Interviewer: One glutamate on a helix of our target pairs with two binder arginines at once. The target is a DUF2795 domain-containing protein from a Chloroflexota bacterium, possibly just one domain of it, and the binder is a nanobody.

The target sequence is: MLPRAEPKDWEEILELLEFPASLSEIMKRARDIGGIDHEVHEIIGRLPRDRYDSLEDFLKDIRKTYLADGIAPDKFPV

The starting nanobody is: DVQLQESGGGLVQAGGSLRLSCAASGSTSGIKIMGWWRQAPGKEREFVARISRDGITRLADSVKGRFTISIDSAENTLALQMNRLKPEDTAVYYCFALSRRTYWGQGTQVTVSS

Backbone model:
């Protein structure tokens, strides 16, 4: 199983986020940017925490979500 | 603060072209992305196109191949070239700029008659 989003699709949002941030703030930023990949929106909307203190914490939960969806670690786009 | 001024809207027949412009002024050094959204009567705003500081572009599927977004380096002005216009493109077009917060222009009406 492969993700539909590519690394560049994630980079578009990741470069524009500031931490610490709530998940609500992150989702609003993603909506405001416009044209963000559907899978990126979908993954963010399923993250388990409502606040992230750093980019590294955010990425860890994204990877866990991909793993739960059946994506092998060497195929993660982040 | 950032101020955005759109121009170039108007009435055009289907199949025609228009070029929208958006001039940014004020505290523009922090702008990371500029772009266009549109809103037709009774509908939610729809993403149209954006361009990053690095020149990377993204267009909505509904306008790919017909619209081109660019920055005029001589004028520091965002442009949207709209070709092969359809009645479905009728909307108010808003320029936006993203920095620490999002800034919106006042909008310019584009009307495409059949």
């Amino acid at each position: 199983m492969l993700p539909r989003a590519e690394p560049k699709d994630w980079e578009e949002i990741l470069e524009l986020l500031e931490f610490p941030a709530s998940l609500s703030e992150i989702m609003k930023r993603a909506r405001d940017i416009g044209g963000i990949d559907h899978e990126v929106h979908e993954i963010i909307g399923r993250l388990p925490r409502d606040r992230y203190d750093s980019l590294e914490d955010f990425l860890k939960d994204i990877r866990k979500t991909y793993l739960a969806d059946g994506i092998a670690p060497d195929k993660f786009p982040v | 603060d950032v101020q955005l001024q759109e121009s170039g809207g108007g009435l055009v027949q289907a199949g025609g072209s228009l070029r929208l412009s958006c001039a940014a002024s004020g505290s523009t050094s922090g702008i990371k992305i500029m772009g266009w959204w549109r809103q037709a009567p009774g509908k939610e705003r729809e993403f149209v196109a954006r361009i990053s500081r690095d020149g990377i572009t993204r267009l909505a599927d509904s306008v790919k191949g017909r619209f081109t977004i660019s920055i005029d380096s001589a004028e520091n002005t965002l442009a949207l070239q709209m070709n092969r216009l359809k009645p479905e493109d009728t909307a108010v077009y808003y320029c936006f700029a993203l920095s620490r917060r999002t800034y919106w222009g006042q909008g310019t009406q584009v009307t495409v008659s059949s």

What surrounds that glutamate?

Designer: Numbering sequentially along each chain, it is the target's Glu12. Nearby helical positions include acidic Asp9, Glu15 and Asp32, basic Arg29, and nonpolar Leu16 and Ile33. The binder's framework residues Trp37 and Phe47 rest against a target loop containing Gly34 and Gly35. All structures and binding effects here are computed estimates that only experiments could confirm.

Interviewer: In the binder's CDR3, Thr102 hydrogen-bonds to target Asp32. Does Thr102Arg improve binding, or is it a liability?

Designer: It improves predicted binding, and this mutant becomes the current lead. Arginine forms a salt bridge with Asp32, lies against it and hydrogen-bonds to its backbone. Its length and positive charge probably suit that acid better than a short hydroxyl side chain.

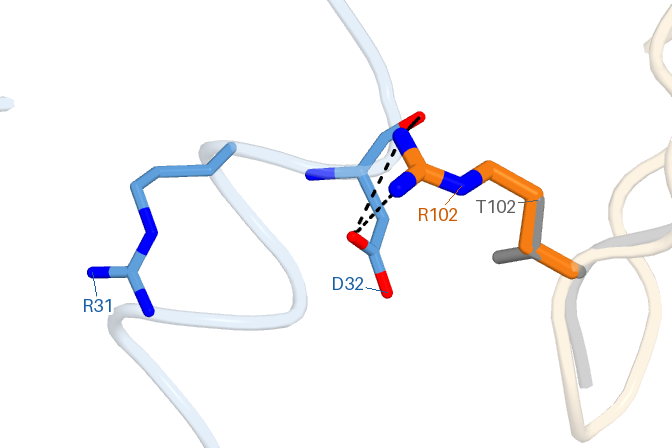
Thr102Arg beside target Arg31 and Asp32, with the old side chain gray, the new one orange and target residues blue. Each close-up shows one of several predicted models, with close polar atoms joined by dashes; some don't hold up in repeat predictions, and the text doesn't count them.

Interviewer: Binder Ile33, in CDR1, nestles against target Leu16 and Ile33. In CDR3, Phe96 grazes target Asp32 and Ile33, Ser99 and Arg100 make backbone hydrogen bonds to Arg29, and Arg100 pairs with Glu18. With Ile33Met/Phe96Tyr/Ser99Gly/Arg100Gly, would binding suffer?

Designer: No, it is predicted to hold about steady, so the lead stays. Methionine keeps the nonpolar contacts, tyrosine hydrogen-bonds to the backbone of target Ile33, and Gly99 keeps its bond. Gly100 loses both of arginine's interactions. Gains and losses may cancel.

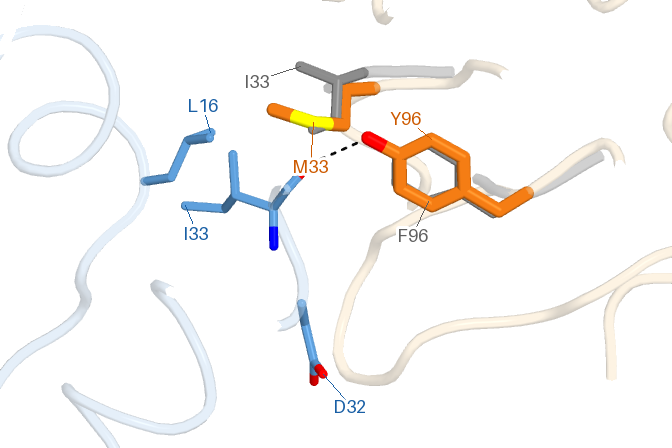
Ile33Met and Phe96Tyr with target Leu16, Asp32 and Ile33.

Interviewer: Arg58, in CDR2, forms salt bridges with target Asp9 and Glu12, while Leu98, in CDR3, leans on target Arg29 and Ile33. Say we engineer Arg58Trp/Leu98Val/Ser99Ile/Arg100Met, also changing both Arg29 bonding partners. Gain, loss or no real change?

Designer: A large predicted loss, with no reliable bound arrangement. Removing the charge facing two acids is a plausible cause, but the replacements can't be judged separately.

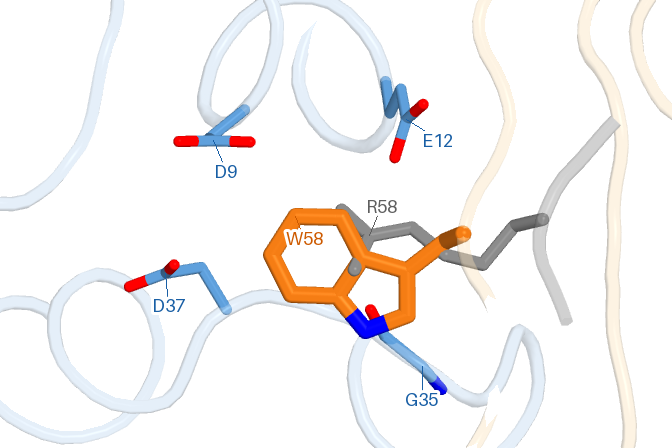
Arg58Trp with target Asp9, Glu12, Gly35 and Asp37.

Interviewer: Is the binder improved by Ile33Gly, removing the side chain that meets target Leu16 and Ile33?

Designer: It appears not; predicted binding worsens. Glycine makes no lasting contact, and binder Leu98 loses touch with Arg29. The nonpolar patch probably needs a side chain to cover it.

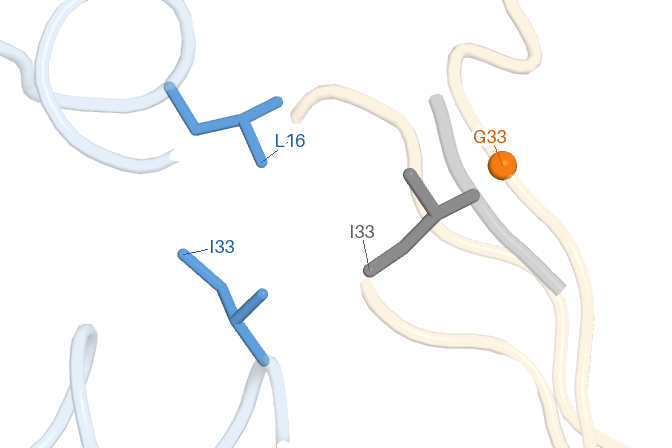
Ile33Gly with target Leu16 and Ile33.

Interviewer: Binder Ser99 makes that backbone bond to Arg29. Does Ser99Asn help or hurt?

Designer: Neither; it is predicted to be about neutral and isn't kept. Asparagine makes the same bond, which presumably depends little on this side chain.

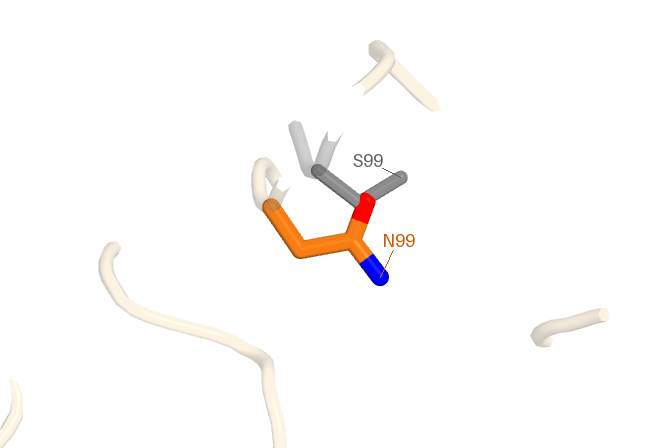
Ser99Asn, with no target residue near enough to be drawn.

Interviewer: If Ile33Lys put a charge where the binder meets target Leu16 and Ile33, would binding suffer?

Designer: Yes, it is predicted to. Lysine reaches Glu12 and Leu16 and forms a salt bridge with Glu15, but leaves target Ile33. Binder Leu98 and Arg100 also lose their Arg29 contacts. The new charge pair apparently doesn't repay the lost packing.

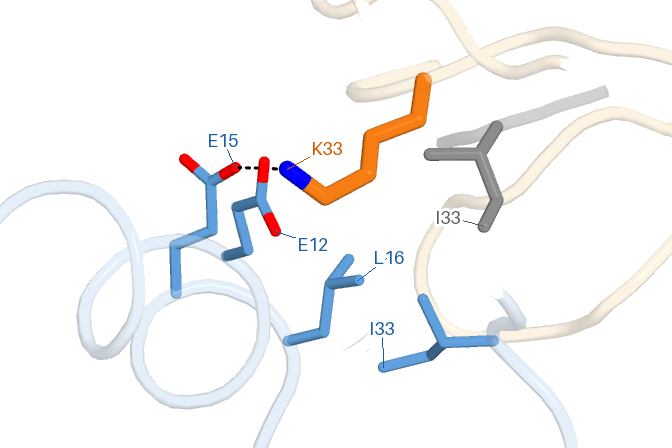
Ile33Lys with target Glu12, Glu15, Leu16 and Ile33.

Interviewer: Arg50, in CDR2, pairs with Glu12, rests on target Ile33 and hydrogen-bonds to the Gly34 backbone. What would Arg50Asn bring?

Designer: A large predicted loss. This replacement alone leaves no convincing complex. Asparagine is uncharged and probably too short to link the helix to the loop.

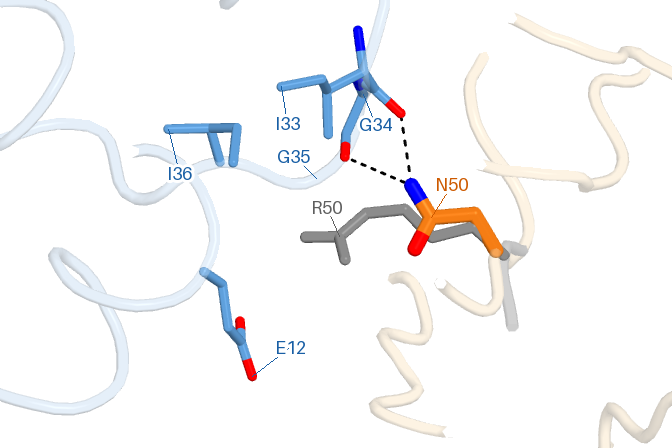
Arg50Asn with target Glu12, Ile33, Gly34 and Gly35.

Interviewer: Is the binder improved by Ile33Arg/Arg50Glu/Arg58Tyr/Leu98Lys? That changes both arginines facing Glu12 and both aliphatic residues touching target Ile33.

Designer: It appears not; predicted binding is far worse, and the binder finds no dependable placement. Glu50 would likely repel Glu12, and charges would crowd the nonpolar patch, though their separate effects are unknown.

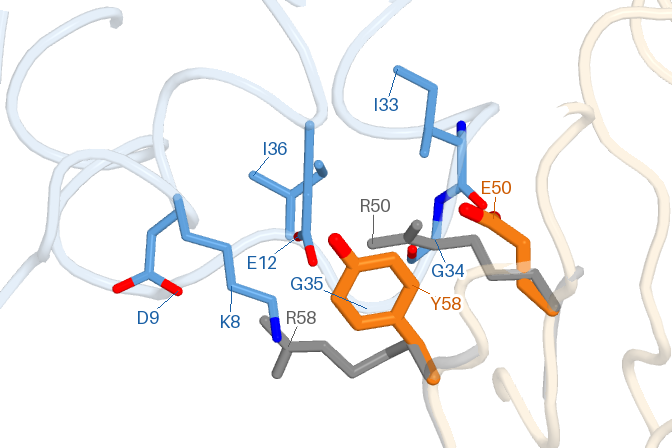
Arg50Glu and Arg58Tyr, laid onto the earlier design's pose, near target Asp9, Glu12 and Gly34.

Interviewer: Binder Phe96 only brushes target Asp32 and Ile33. Is Phe96Leu an improvement or a liability?

Designer: A predicted liability. Leucine just skims Asp32, and binder Arg102 loses its bond to that residue's backbone. The aromatic ring may help position its neighbours.

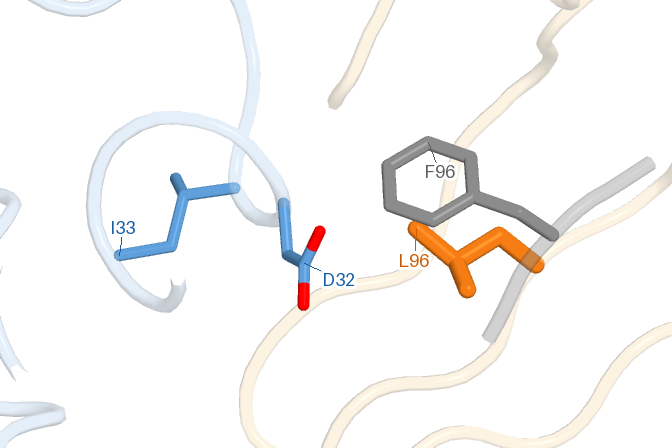
Phe96Leu with target Asp32 and Ile33.

Interviewer: Asp54, in CDR2, has no stable contact, and Phe96 has only those light ones. Would binding suffer with Asp54Arg/Phe96Tyr?

Designer: No, predicted binding improves greatly, making this the current lead. Arg54 forms a salt bridge with Glu15, while Tyr96 sits against target Ile33 and hydrogen-bonds to its backbone. Binder Arg100 gives up its Arg29 bond. Trading a negative charge for a positive one beside an acidic helix makes sense, but neither replacement is isolated, and tyrosine also appears in the earlier neutral mutant.

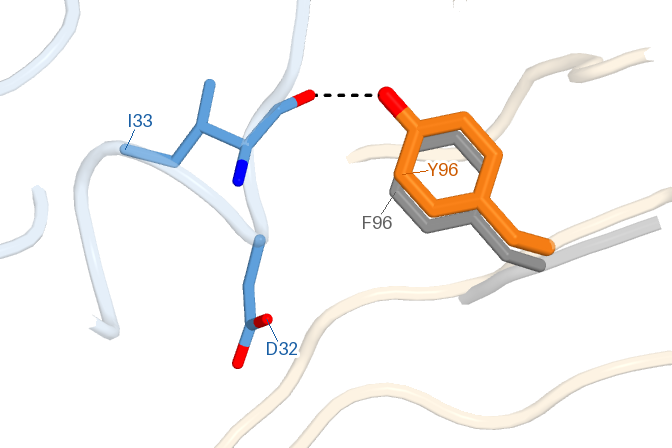
Phe96Tyr with target Asp32 and Ile33.

Interviewer: Ser52, in CDR2, makes no consistent contact, while Arg102 holds target Asp32. Say we introduce Ser52Asn/Arg102Thr. Gain, loss or no change?

Designer: A predicted loss. Asn52 hardly reaches Glu15. Thr102 still touches and hydrogen-bonds to Asp32, but the salt bridge and backbone bond go, which is the likelier cause. Elsewhere, binder Arg58 gains a bond to the Gly35 backbone, and binder Lys32 pairs with Glu18 while nearing the like-charged Arg29.

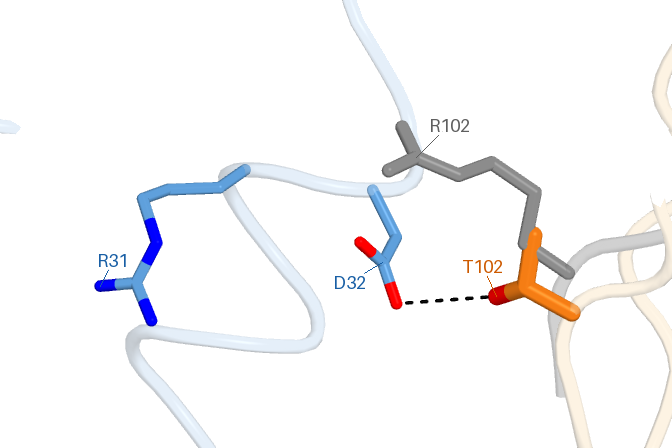
Arg102Thr with target Arg31 and Asp32.

Interviewer: Is the binder improved by Ser52Asn/Ile56Glu/Leu98Ile/Arg101Asn? Ser52 and its CDR2 neighbour Ile56 lack regular contacts, Leu98 meets target Arg29 and Ile33, and Arg101 grazes Arg29.

Designer: It appears so in the predictions, and all four replacements enter the current lead. Ile98 shifts onto Asp32, Asn52 and Asn101 make only glancing contacts, and Glu56 makes no steady one. Binder Arg50 adds packing against Glu12 and a bond to the Gly35 backbone, and Arg100 regains its Arg29 bond. Better seating or less repulsion near Arg29 might explain it, but no single replacement can take credit.

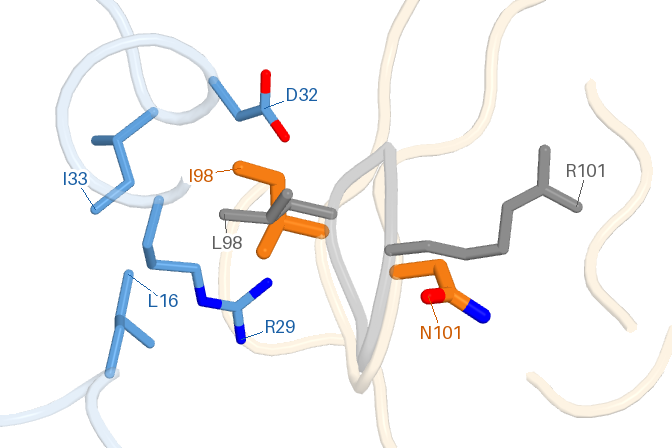
Leu98Ile and Arg101Asn with target Leu16, Arg29, Asp32 and Ile33.

Interviewer: Binder Ile33 still covers target Leu16 and Ile33, and Asn52 skims Glu15. Does Ile33Tyr/Asn52Pro help or hurt?

Designer: It is a large predicted liability. Tyrosine keeps the packing and hydrogen-bonds to Glu15, while proline has no lasting contact. Binder Glu56 gains a salt bridge with Lys8 and Ile98 reaches Arg29, but Arg54 loses Glu15 and Arg50 packs less against Glu12. The bulky ring or the rigid proline may displace CDR2.

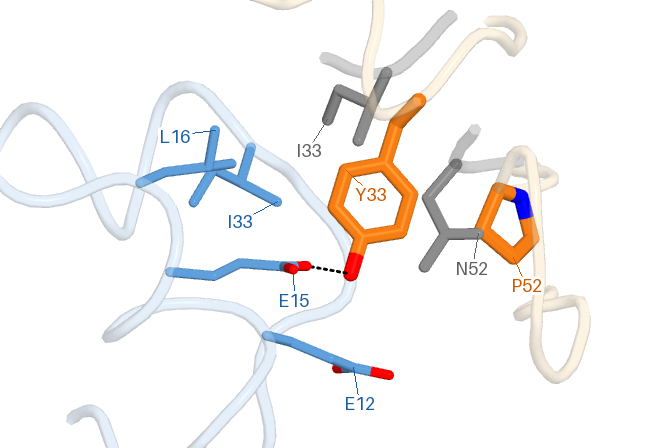
Ile33Tyr and Asn52Pro with target Glu12, Glu15, Leu16 and Ile33.

Interviewer: If Arg102Thr alone replaced the arginine holding target Asp32, would binding suffer?

Designer: Yes, according to the predictions. Threonine retains a hydrogen bond and packing, without the salt bridge or backbone bond. Binder Ile98 picks up Arg29, but Arg50 loses its Glu12 packing and Gly35 bond. Arg102 may therefore steady the wider interface.

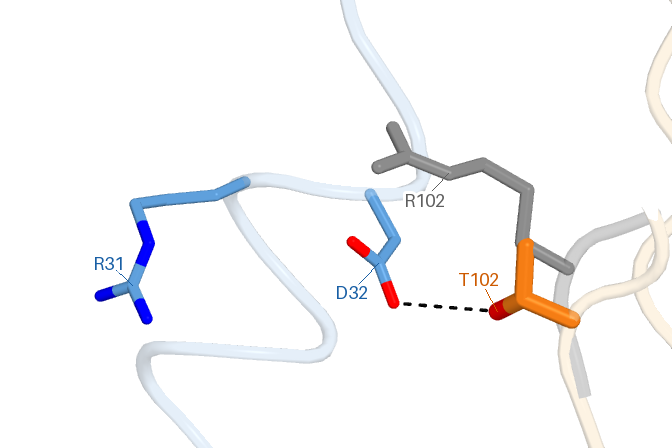
Arg102Thr alone, with target Arg31 and Asp32.

Interviewer: Take Asn52Leu/Arg54Ser/Ser99Lys/Arg102Lys. The old residues respectively brush Glu15, pair with Glu15, bond to Arg29 and hold Asp32. Gain, loss or no change?

Designer: A large predicted loss, although Lys102 reproduces arginine's Asp32 contacts. Ser54 loses Glu15, Leu52 only grazes Glu12, and Lys99 loses the bond to Arg29, perhaps through repulsion. Binder Arg50 lets go of target Ile33 and Gly35, with Arg58 bonding to Gly35 instead. Several of these changes could contribute.

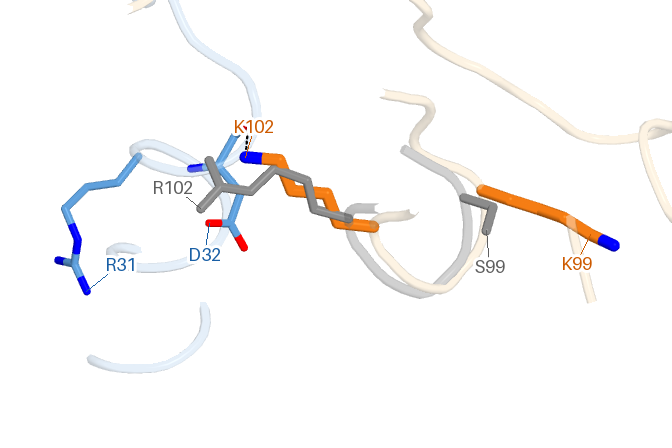
Arg102Lys and Ser99Lys with target Arg31 and Asp32.

Interviewer: Arg50 ties Glu12 to the glycine loop, Tyr96 bonds to target Ile33, and Ser99 and Asn101 face Arg29. Is the binder improved by Arg50Leu/Tyr96Lys/Ser99Tyr/Asn101Trp?

Designer: It appears not; predicted binding falls sharply, with no credible docking. Leucine can supply neither Arg50's charge nor its side-chain hydrogen bonds. That could suffice, given Arg50Asn, though the other replacements may add harm.

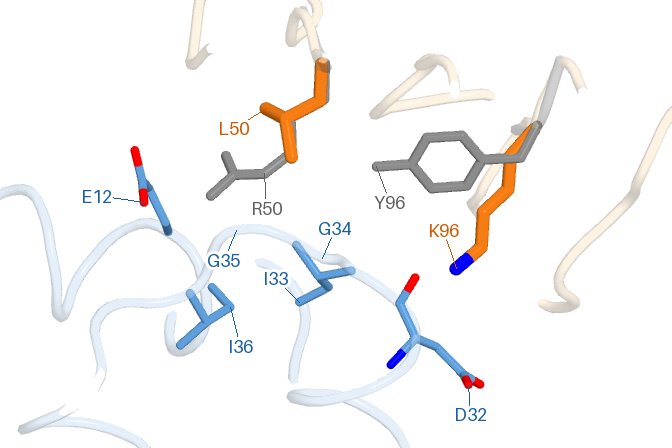
Arg50Leu and Tyr96Lys, laid onto the earlier design's pose, near target Glu12, Asp32, Ile33 and Gly34.

Interviewer: Asn101 lightly touches Arg29, and Arg102 pairs with Asp32. Is Asn101Thr/Arg102Thr an improvement or a liability?

Designer: A predicted liability. Thr101 is just as peripheral, and the other contacts shift as they do with Arg102Thr alone, so the missing Asp32 salt bridge is again the likely cause.

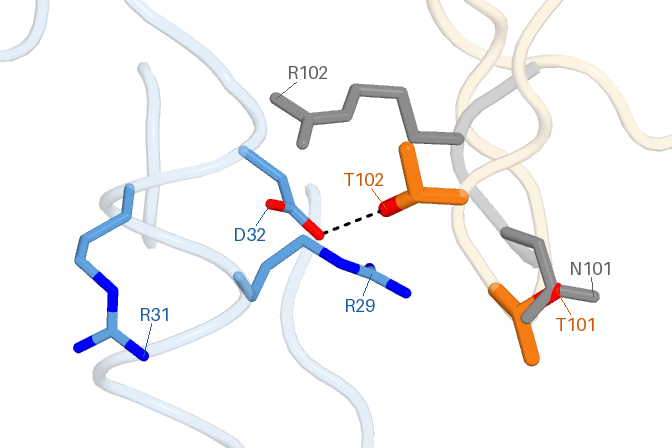
Asn101Thr and Arg102Thr with target Arg29, Arg31 and Asp32.

Interviewer: Which design comes out best overall?

Designer: The one carrying Ser52Asn/Asp54Arg/Ile56Glu/Phe96Tyr/Leu98Ile/Arg101Asn/Thr102Arg. It is predicted to bind far better than the start, with a confidently modelled interface.

Its sequence is: DVQLQESGGGLVQAGGSLRLSCAASGSTSGIKIMGWWRQAPGKEREFVARINRRGETRLADSVKGRFTISIDSAENTLALQMNRLKPEDTAVYYCYAISRNRYWGQGTQVTVSS

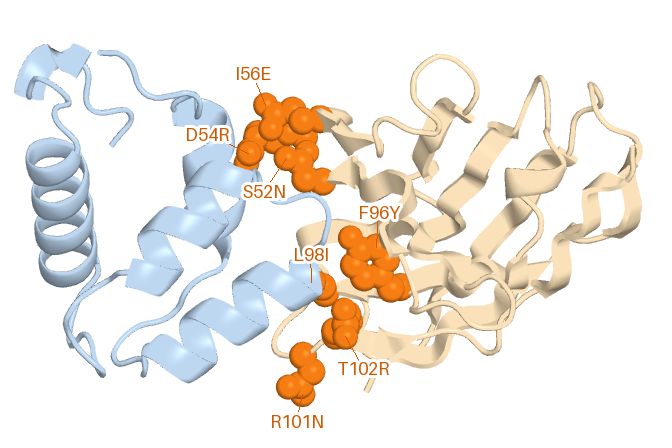
The whole final complex, with the target pale blue, the binder pale orange and side chains that differ from the start as orange spheres.

Interviewer: So what does this target want from a binder?

Designer: The predictions favor long, positive side chains facing its acids: binder Arg50 at Glu12 and the glycine loop, Arg58 at Asp9 and Glu12, Arg54 at Glu15, and Arg102 at Asp32. The evidence is most direct for Arg50 and Arg102, since the other two change only in combinations.

They also favor a medium-sized nonpolar residue at binder position 33, covering target Leu16 and Ile33, and an aromatic at 96, where tyrosine can bond to the target backbone. Binder Trp37 and Phe47 rest on the glycine loop, though their importance is untested. Position 99 bonds through its backbone and tolerates asparagine as well as serine.

They argue against giving up Arg50, returning to threonine at 102, using leucine at 96, or putting glycine or lysine at 33. Even a new salt bridge can come with weaker predicted binding when the surrounding contacts loosen.